# Mutating a minibinder against CsgH

The target was CsgH, the curli-like amyloid fiber formation chaperone from Hyphomicrobiales.

Target sequence: MTCRIQAEPVAGYLRLQALARSDEDLQGRYLLSLNKHSATGTSRNVQSGSFALRPGQDEILSTVTLDGSAEGHYAADLTLEWYQGSTSCHSP

Starting binder sequence: GKIILILLSQSIKLEMEFDLNKISLEEAKRQIFFEAISSIENLSKKAGIKIEFEVAAKDGKIIFELDEENKILRFRAVADVPYYVKVKIKQ

This is the structural model for those sequences.
């Protein structure tokens, strides 16, 4: 079980994707916590849910598009939990 | 292989606040729109349905608050979506 958060600048925006991958069929739950703190404002985006993974596939758990000014001003944390364990990852 | 249906769910809570002394109302609305729409776009794709934001003051699902005295715009949105996926399994 692995997770990652990909951050991709796209034409004046910053696209974040929470991803999970497993070598076996797994079901579990996830929590994404995304906080943005800039001089002009704040954003708190909390997403949770369940997932079902197939072997050898990246699963997109969530996609969030931020304004390009968020670069350098955000923190994202992703936690996955399944019956055998848990894992977490962050961005940046 | 046998196909089964697995019930999944996703919940989104988005809260945003803007200092209108430092950002225009129009720009704040633009940032709200992009973050809110992208946050549910993946849900709509997974659920195979079109998810629309609904403004319902009594339910509190989408709230815009303008504090004119302090020049603050606040936004809150909540969505909870159950959906099914088809999974092909080996026997």
């Amino acid at each position: 079980m692995t997770c990652r958060i990909q951050a991709e600048p796209v034409a004046g925006y910053l696209r974040l994707q929470a991803l999970a991958r497993s070598d076996e069929d797994l079901q579990g739950r996830y929590l994404l916590s995304l906080n943005k703190h800039s001089a002009t404002g704040t954003s708190r985006n909390v997403q949770s849910g369940s997932f079902a993974l197939r072997p050898g596939q990246d699963e997109i758990l969530s996609t969030v598009t931020l304004d390009g000014s968020a670069e350098g001003h955000y923190a994202a944390d992703l936690t996955l939990e399944w019956y055998q364990g848990s894992t977490s990852c962050h961005s940046p | 292989g046998k196909i089964i249906l697995i019930l999944l769910s996703q919940s989104i809570k988005l809260e945003m606040e803007f200092d209108l002394n430092k950002i225009s109302l129009e720009e704040a609305k633009r940032q709200i729109f992009f973050e809110a729409i992208s946050s549910i776009e993946n849900l709509s794709k997974k659920a195979g349905i079109k998810i629309e934001f609904e403004v319902a003051a009594k339910d509190g699902k989408i709230i815009f608050e303008l504090d004119e005295e302090n020049k603050i715009l606040r936004f809150r949105a909540v969505a909870d979506v159950p959906y099914y996926v088809k999974v092909k399994i080996k026997q």

All structures and changes in binding described here were computed, and none was checked by experiment.

## The binder's first strand and helix

Round 1 combined Q10M in the binder's first strand with F34I in its helix, and predicted affinity increased. Gln10 had hydrogen-bonded to target Tyr30 and Gln47, whereas methionine only grazed the surface. Phe34 had rested on target Tyr13, and the smaller, branched isoleucine also reached Thr65 and Leu66. That fit may have outweighed the lost hydrogen bonds. This variant became the reference, the design to build on until another surpassed it.

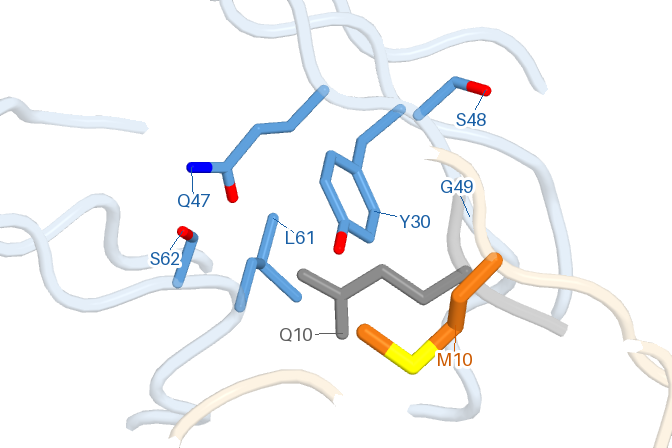
Q10M near target Tyr30, Gln47, Ser48 and Gly49, with the old side chain gray, the new one orange and target residues blue. Only one of the repeated predictions is pictured each time, with dashes for its possible hydrogen bonds; the description keeps to bonds found in a majority of the models.

In round 2, L14M and N42F were predicted to be harmless but no help, so the reference stayed. Methionine lay against target Asn45 as leucine had. Phe42 gave up a hydrogen bond to target Ser62 for broader packing from Ile60 to Thr63, possibly an even trade.

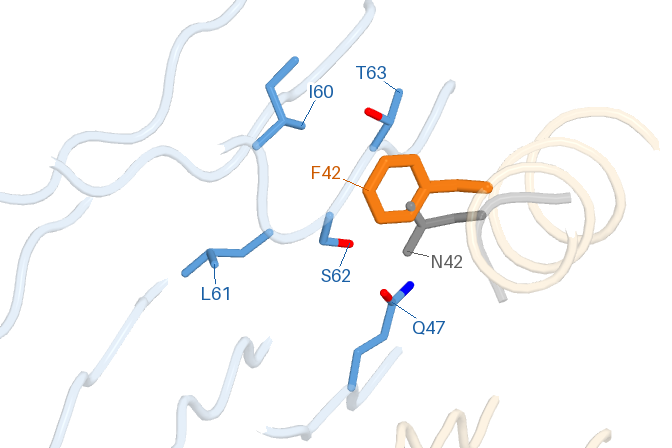
N42F beside target Ile60, Leu61, Ser62 and Thr63.

Round 3 joined N42F to M16W and G60V, a set disfavored by the calculation. Phe42 packed as in round 2. Met16 had touched target Ser43, and tryptophan added Lys36 and Thr42, while binder position 60 made no lasting contact. Tryptophan's bulk or the loss of a flexible loop glycine may have been the cost.

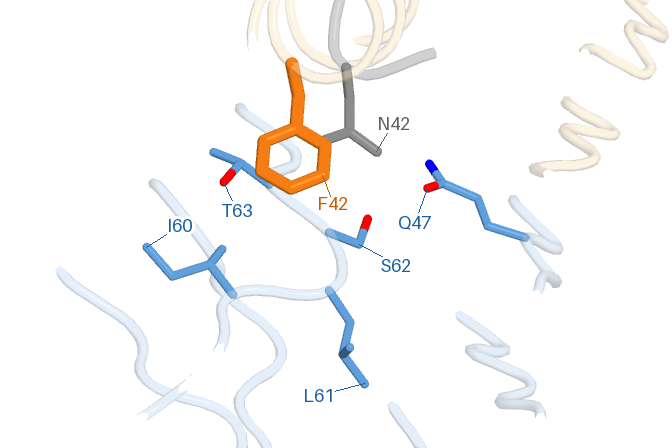
N42F with target Gln47 and Ile60 through Thr63.

## The charged patch at target Lys36 and Asp67

F18Y and E35D left predicted affinity about level in round 4 and were not kept. Tyr18 settled against target Gly41, which phenylalanine had only brushed. The shorter Asp35 lost glutamate's hydrogen bonds to target Ser43 and Asn45, perhaps compensating through a salt bridge with Lys36 and a bond to the Asp67 backbone.

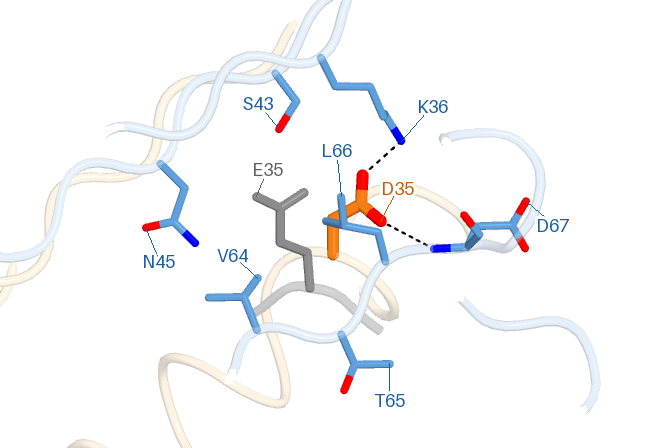
E35D among target Lys36, Ser43, Asn45 and Asp67.

Round 5, with R30F and E35K, was predicted to impair binding severely. The variant could not be placed reliably on the target, so its contacts were unknown. Phenylalanine could not replace Arg30's salt bridge to target Asp67, and Lys35 would bring positive charge near target Lys36, both plausible penalties.

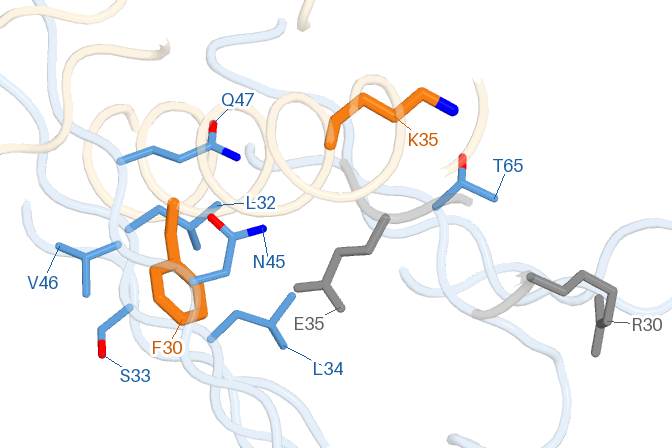
E35K and R30F laid onto the earlier design's pose, near target Leu34, Asn45 and Thr65.

Predicted affinity decreased sharply with K13E, L14S and Q31E in round 6. Position 13 kept its backbone bond to target Val46, but the small Ser14 lost most of leucine's packing on Asn45. Glu31 turned a hydrogen bond with target Lys36 into a salt bridge, yet also sat near the negative Asp67. Lost packing and repulsion may both have contributed.

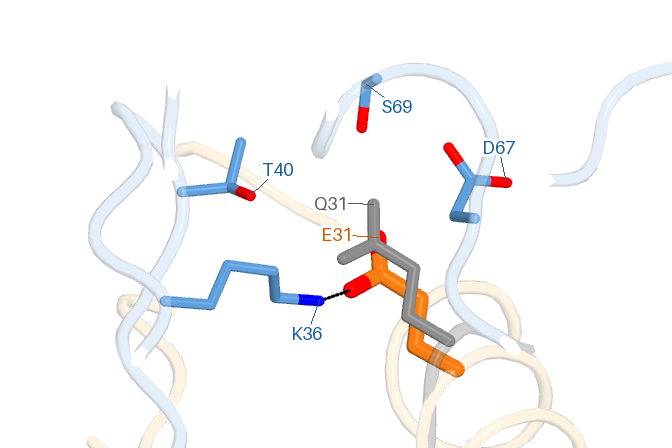
Q31E near target Lys36, Thr40, Asp67 and Ser69.

The calculation disfavored S9E, I23V and E27L in round 7. Glu9 exchanged bonds to target Arg29 for backbone bonds with Ser50, and Leu27 removed a like charge near target Asp67. However, binder Asp19, Lys22 and Val23 lost all or most of their contact with target Thr40, and Arg30 lost its salt bridge. These losses probably outweighed the gains.

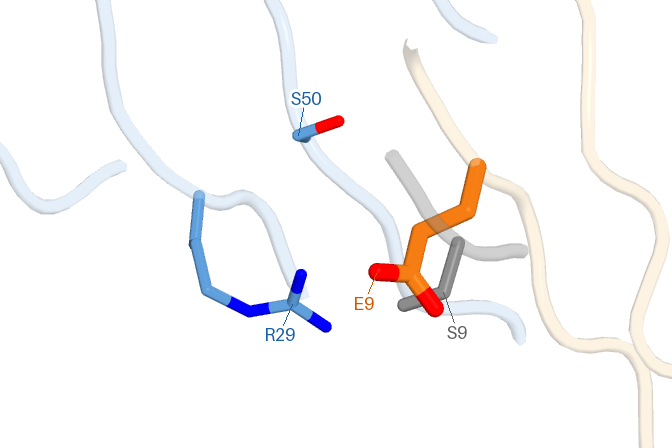
S9E beside target Arg29 and Ser50.

Round 8 introduced Q31K and I34W, which were predicted to diminish binding. Lys31 paired with target Asp67 and bonded to Ser69, but gave up the bond to Lys36. Trp34 retained only target Tyr13 of isoleucine's partners, suggesting that a large ring fitted poorly beside Thr65 and Leu66.

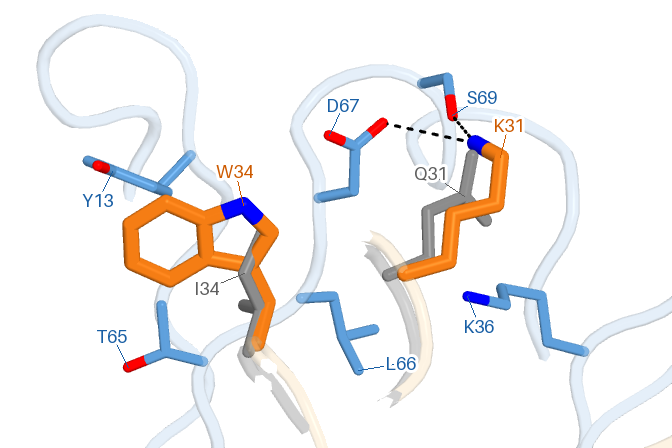
I34W and Q31K with target Tyr13, Lys36, Thr65, Leu66 and Asp67.

## Along the paired strands

In round 9, I6V, L8F and D19N were predicted to boost binding. Leu8 had touched only target Ser50, whereas phenylalanine spread across Ser50, Phe51 and Ala52. Val6 scarcely reached target Gln27, and Asn19 preserved the backbone bond to target Thr40. The broad ring was the likeliest contributor, though it was not tested alone. All three mutations entered the reference.

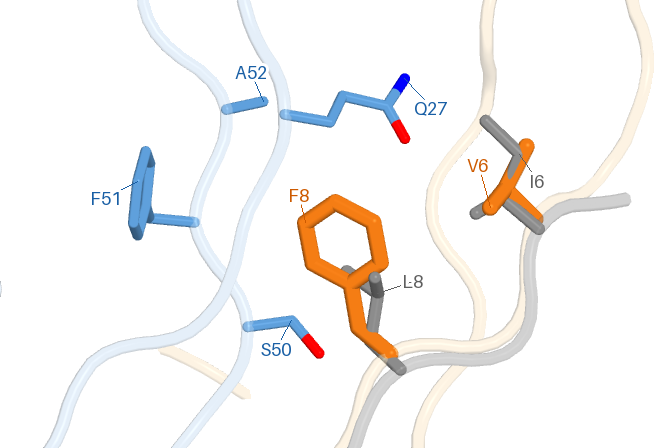
L8F and I6V near target Gln27, Ser50, Phe51 and Ala52.

Round 10 brought E17S and P82K, and the calculation favored them. Ser17 kept the backbone pairing with target Thr42 and added another hydrogen bond to it, as a short hydroxyl side chain can beside threonine. Binder position 82 had no stable target contact either way, so contacts could not reveal its role. Both mutations were carried forward.

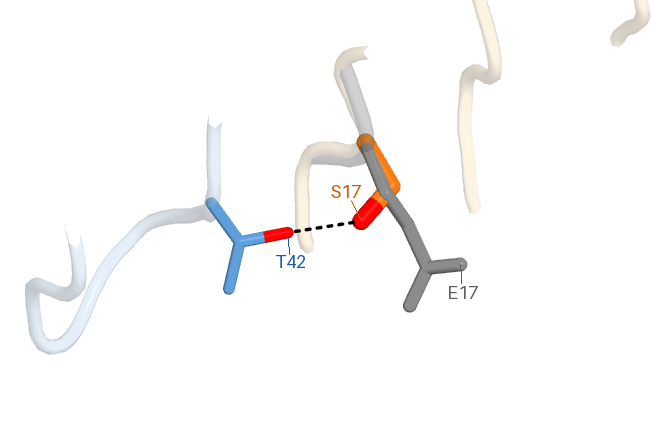
E17S beside target Thr42.

With L14Y and R30K in round 11, predicted affinity decreased. Tyr14 lay against target Asn45 as leucine had, but Lys30 failed to keep the salt bridge to target Asp67. Arginine's reach and forked tip may have mattered beyond its charge, although tyrosine's bulk could also have been responsible.

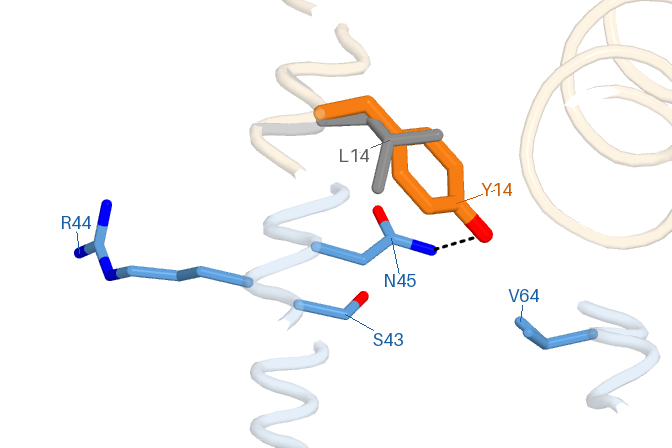
L14Y near target Ser43, Arg44, Asn45 and Val64.

Q31H and K90Y made little predicted difference in round 12, and the reference stood. His31 stayed against target Asp67 but lost the hydrogen bond to Lys36, which paired with binder Glu35 instead. Tyr90 merely skimmed target Asp25. Gln31's hydrogen bond thus seemed replaceable.

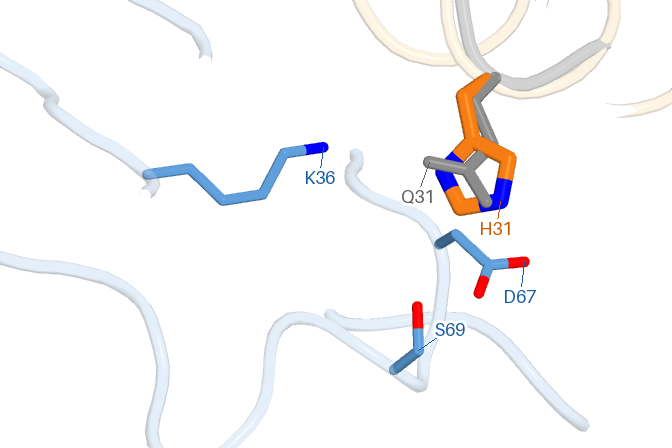
Q31H with target Lys36, Asp67 and Ser69.

Round 13 tried I3L, M10Q and M16H, which were neutral in the calculation and not retained. Leu3 made no lasting contact, and His16 took over methionine's packing on target Ser43. Unlike the loosely placed Met10, glutamine bonded to target Tyr30 and the Ser50 backbone. Hydrogen bonds to target Thr42, Ser43 and Ser48 disappeared, perhaps cancelling that gain.

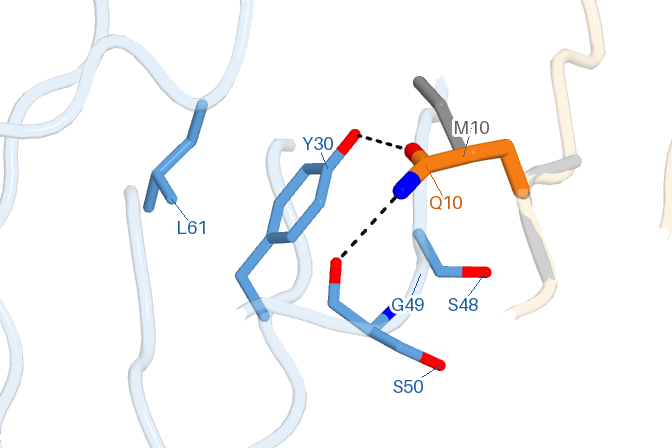
M10Q near target Tyr30, Gly49 and Ser50.

In round 14, F8I and I12M were predicted to be harmful. Met12 rested on target Gln47 as isoleucine had, while Ile8 kept target Ser50 but lost Phe51 and Ala52. This supported the inference that the ring at position 8 supplied useful coverage.

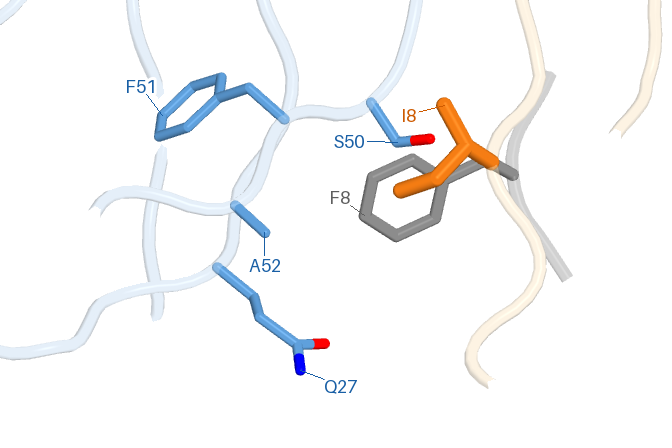
F8I beside target Ser50, Phe51 and Ala52.

## Helix and strand across the target's sheet

Round 15 paired E35K with N42R and was strongly disfavored by the calculation. Arg42 bonded to the backbone of target Ile60 instead of to Ser62. Lys35 kept target Ser43 but lost Asn45, and binder Arg30 lost its salt bridge. Both Lys35 variants had fared very poorly while Asp35 was tolerated, suggesting that positive charge was unwelcome near target Lys36.

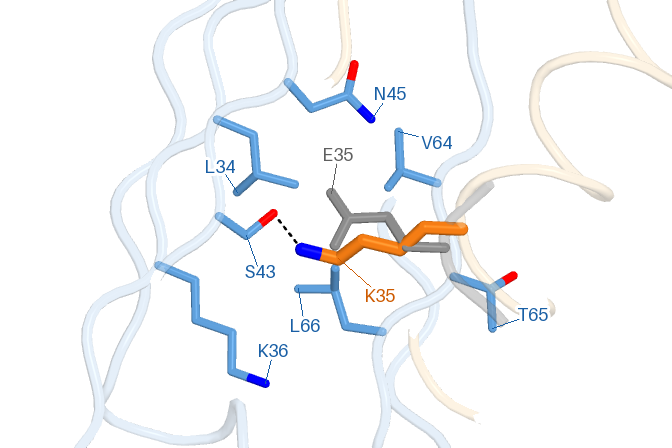
E35K among target Lys36, Ser43, Asn45 and Leu66.

L14Y and I34V, in round 16, were predicted to impair binding. Tyr14 added a hydrogen bond to target Gln47, but the shorter Val34 no longer reached target Leu66. As in round 11, bonds from binder Ser11 to target Ser48 and from Gln31 to target Lys36 were lost, so tyrosine may have disturbed its surroundings.

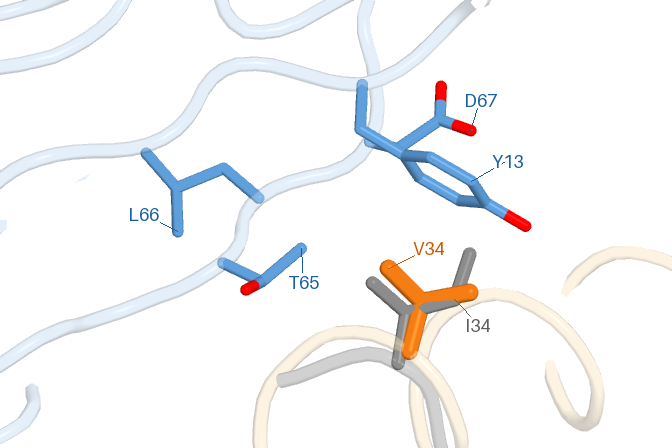
I34V with target Tyr13, Thr65, Leu66 and Asp67.

Predicted affinity held roughly steady with M10Q and S11R in round 17, leaving the reference unchanged. Gln10 again bonded to target Tyr30 and Ser50, while Arg11 kept the backbone pairing with target Ser48 but lost serine's additional bond. Two neutral returns to glutamine hinted, without proof, that F34I had mattered more in round 1.

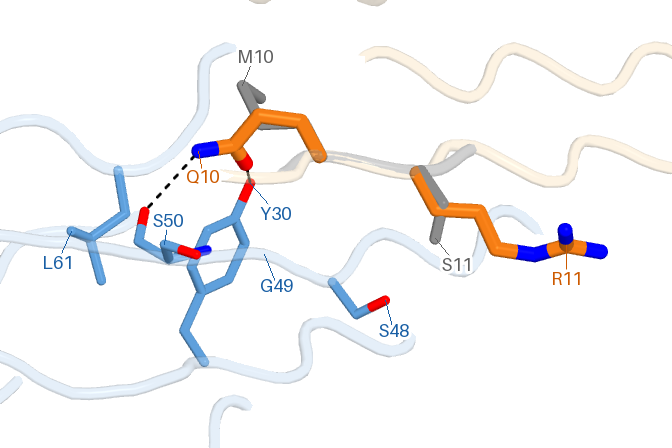
M10Q and S11R near target Tyr30, Ser48, Gly49 and Ser50.

Round 18 combined F8T, Q31Y and Y83N, and predicted affinity decreased greatly. Thr8 lost nearly all of phenylalanine's packing, and neighboring Ser9 lost its backbone bonds with target Ser50. Tyr31 lay against target Tyr13 and Asp67 without bonding to Lys36, while binder position 83 made no stable contact. Loosening of the strand's end was a plausible cause, though the other mutations may have contributed.

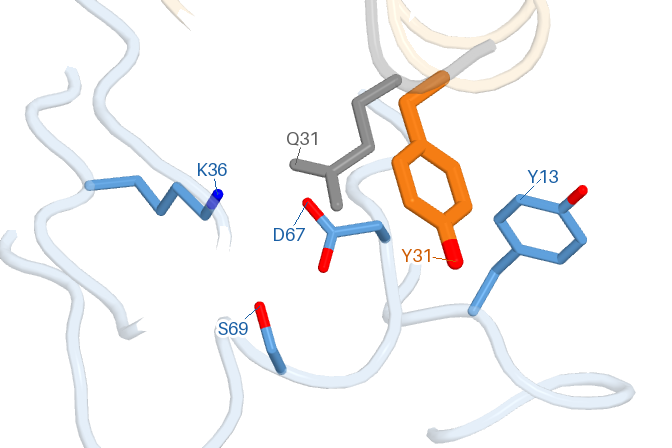
Q31Y among target Tyr13, Lys36, Asp67 and Ser69.

## The whole interface

The best design was the reference from round 10, carrying I6V, L8F, Q10M, E17S, D19N, F34I and P82K. It was predicted to bind far better than the starting design, and its interface was modelled with confidence.

Final binder sequence: GKIILVLFSMSIKLEMSFNLNKISLEEAKRQIFIEAISSIENLSKKAGIKIEFEVAAKDGKIIFELDEENKILRFRAVADVKYYVKVKIKQ

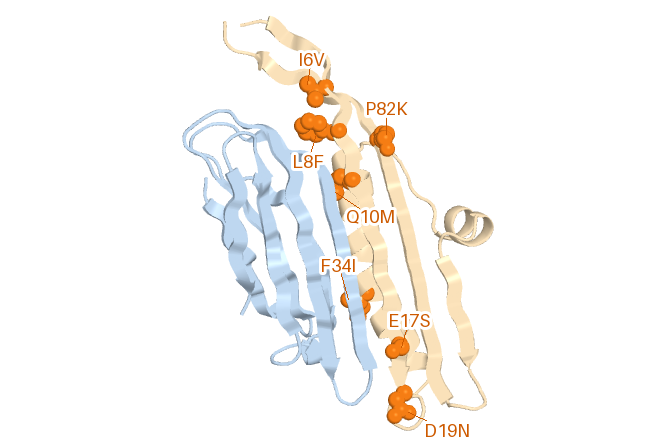
The final complex, with the target pale blue, the binder pale orange and side chains that differ from the start as orange spheres.

The predictions favored a binder strand, from Ser9 to Asn19, paired by backbone hydrogen bonds with target Ser50 through Thr40. Along it, they favored an aromatic ring at position 8 over target Phe51 and Ala52, leucine or methionine at 14 against target Asn45, and a small hydroxyl side chain at 17 beside target Thr42. Position 10 accepted methionine or glutamine.

On the helix, they favored isoleucine at 34 against target Tyr13, Thr65 and Leu66, arginine at 30 for target Asp67, a neutral polar residue at 31 between target Lys36 and Asp67, and an acidic residue at 35.

Because mutations always came in groups, each preference remained an inference. The predictions argued against lysine at 35, either charge at 31, replacing Arg30, smaller side chains at 8, serine or tyrosine at 14, and either a large ring or the shorter valine at 34.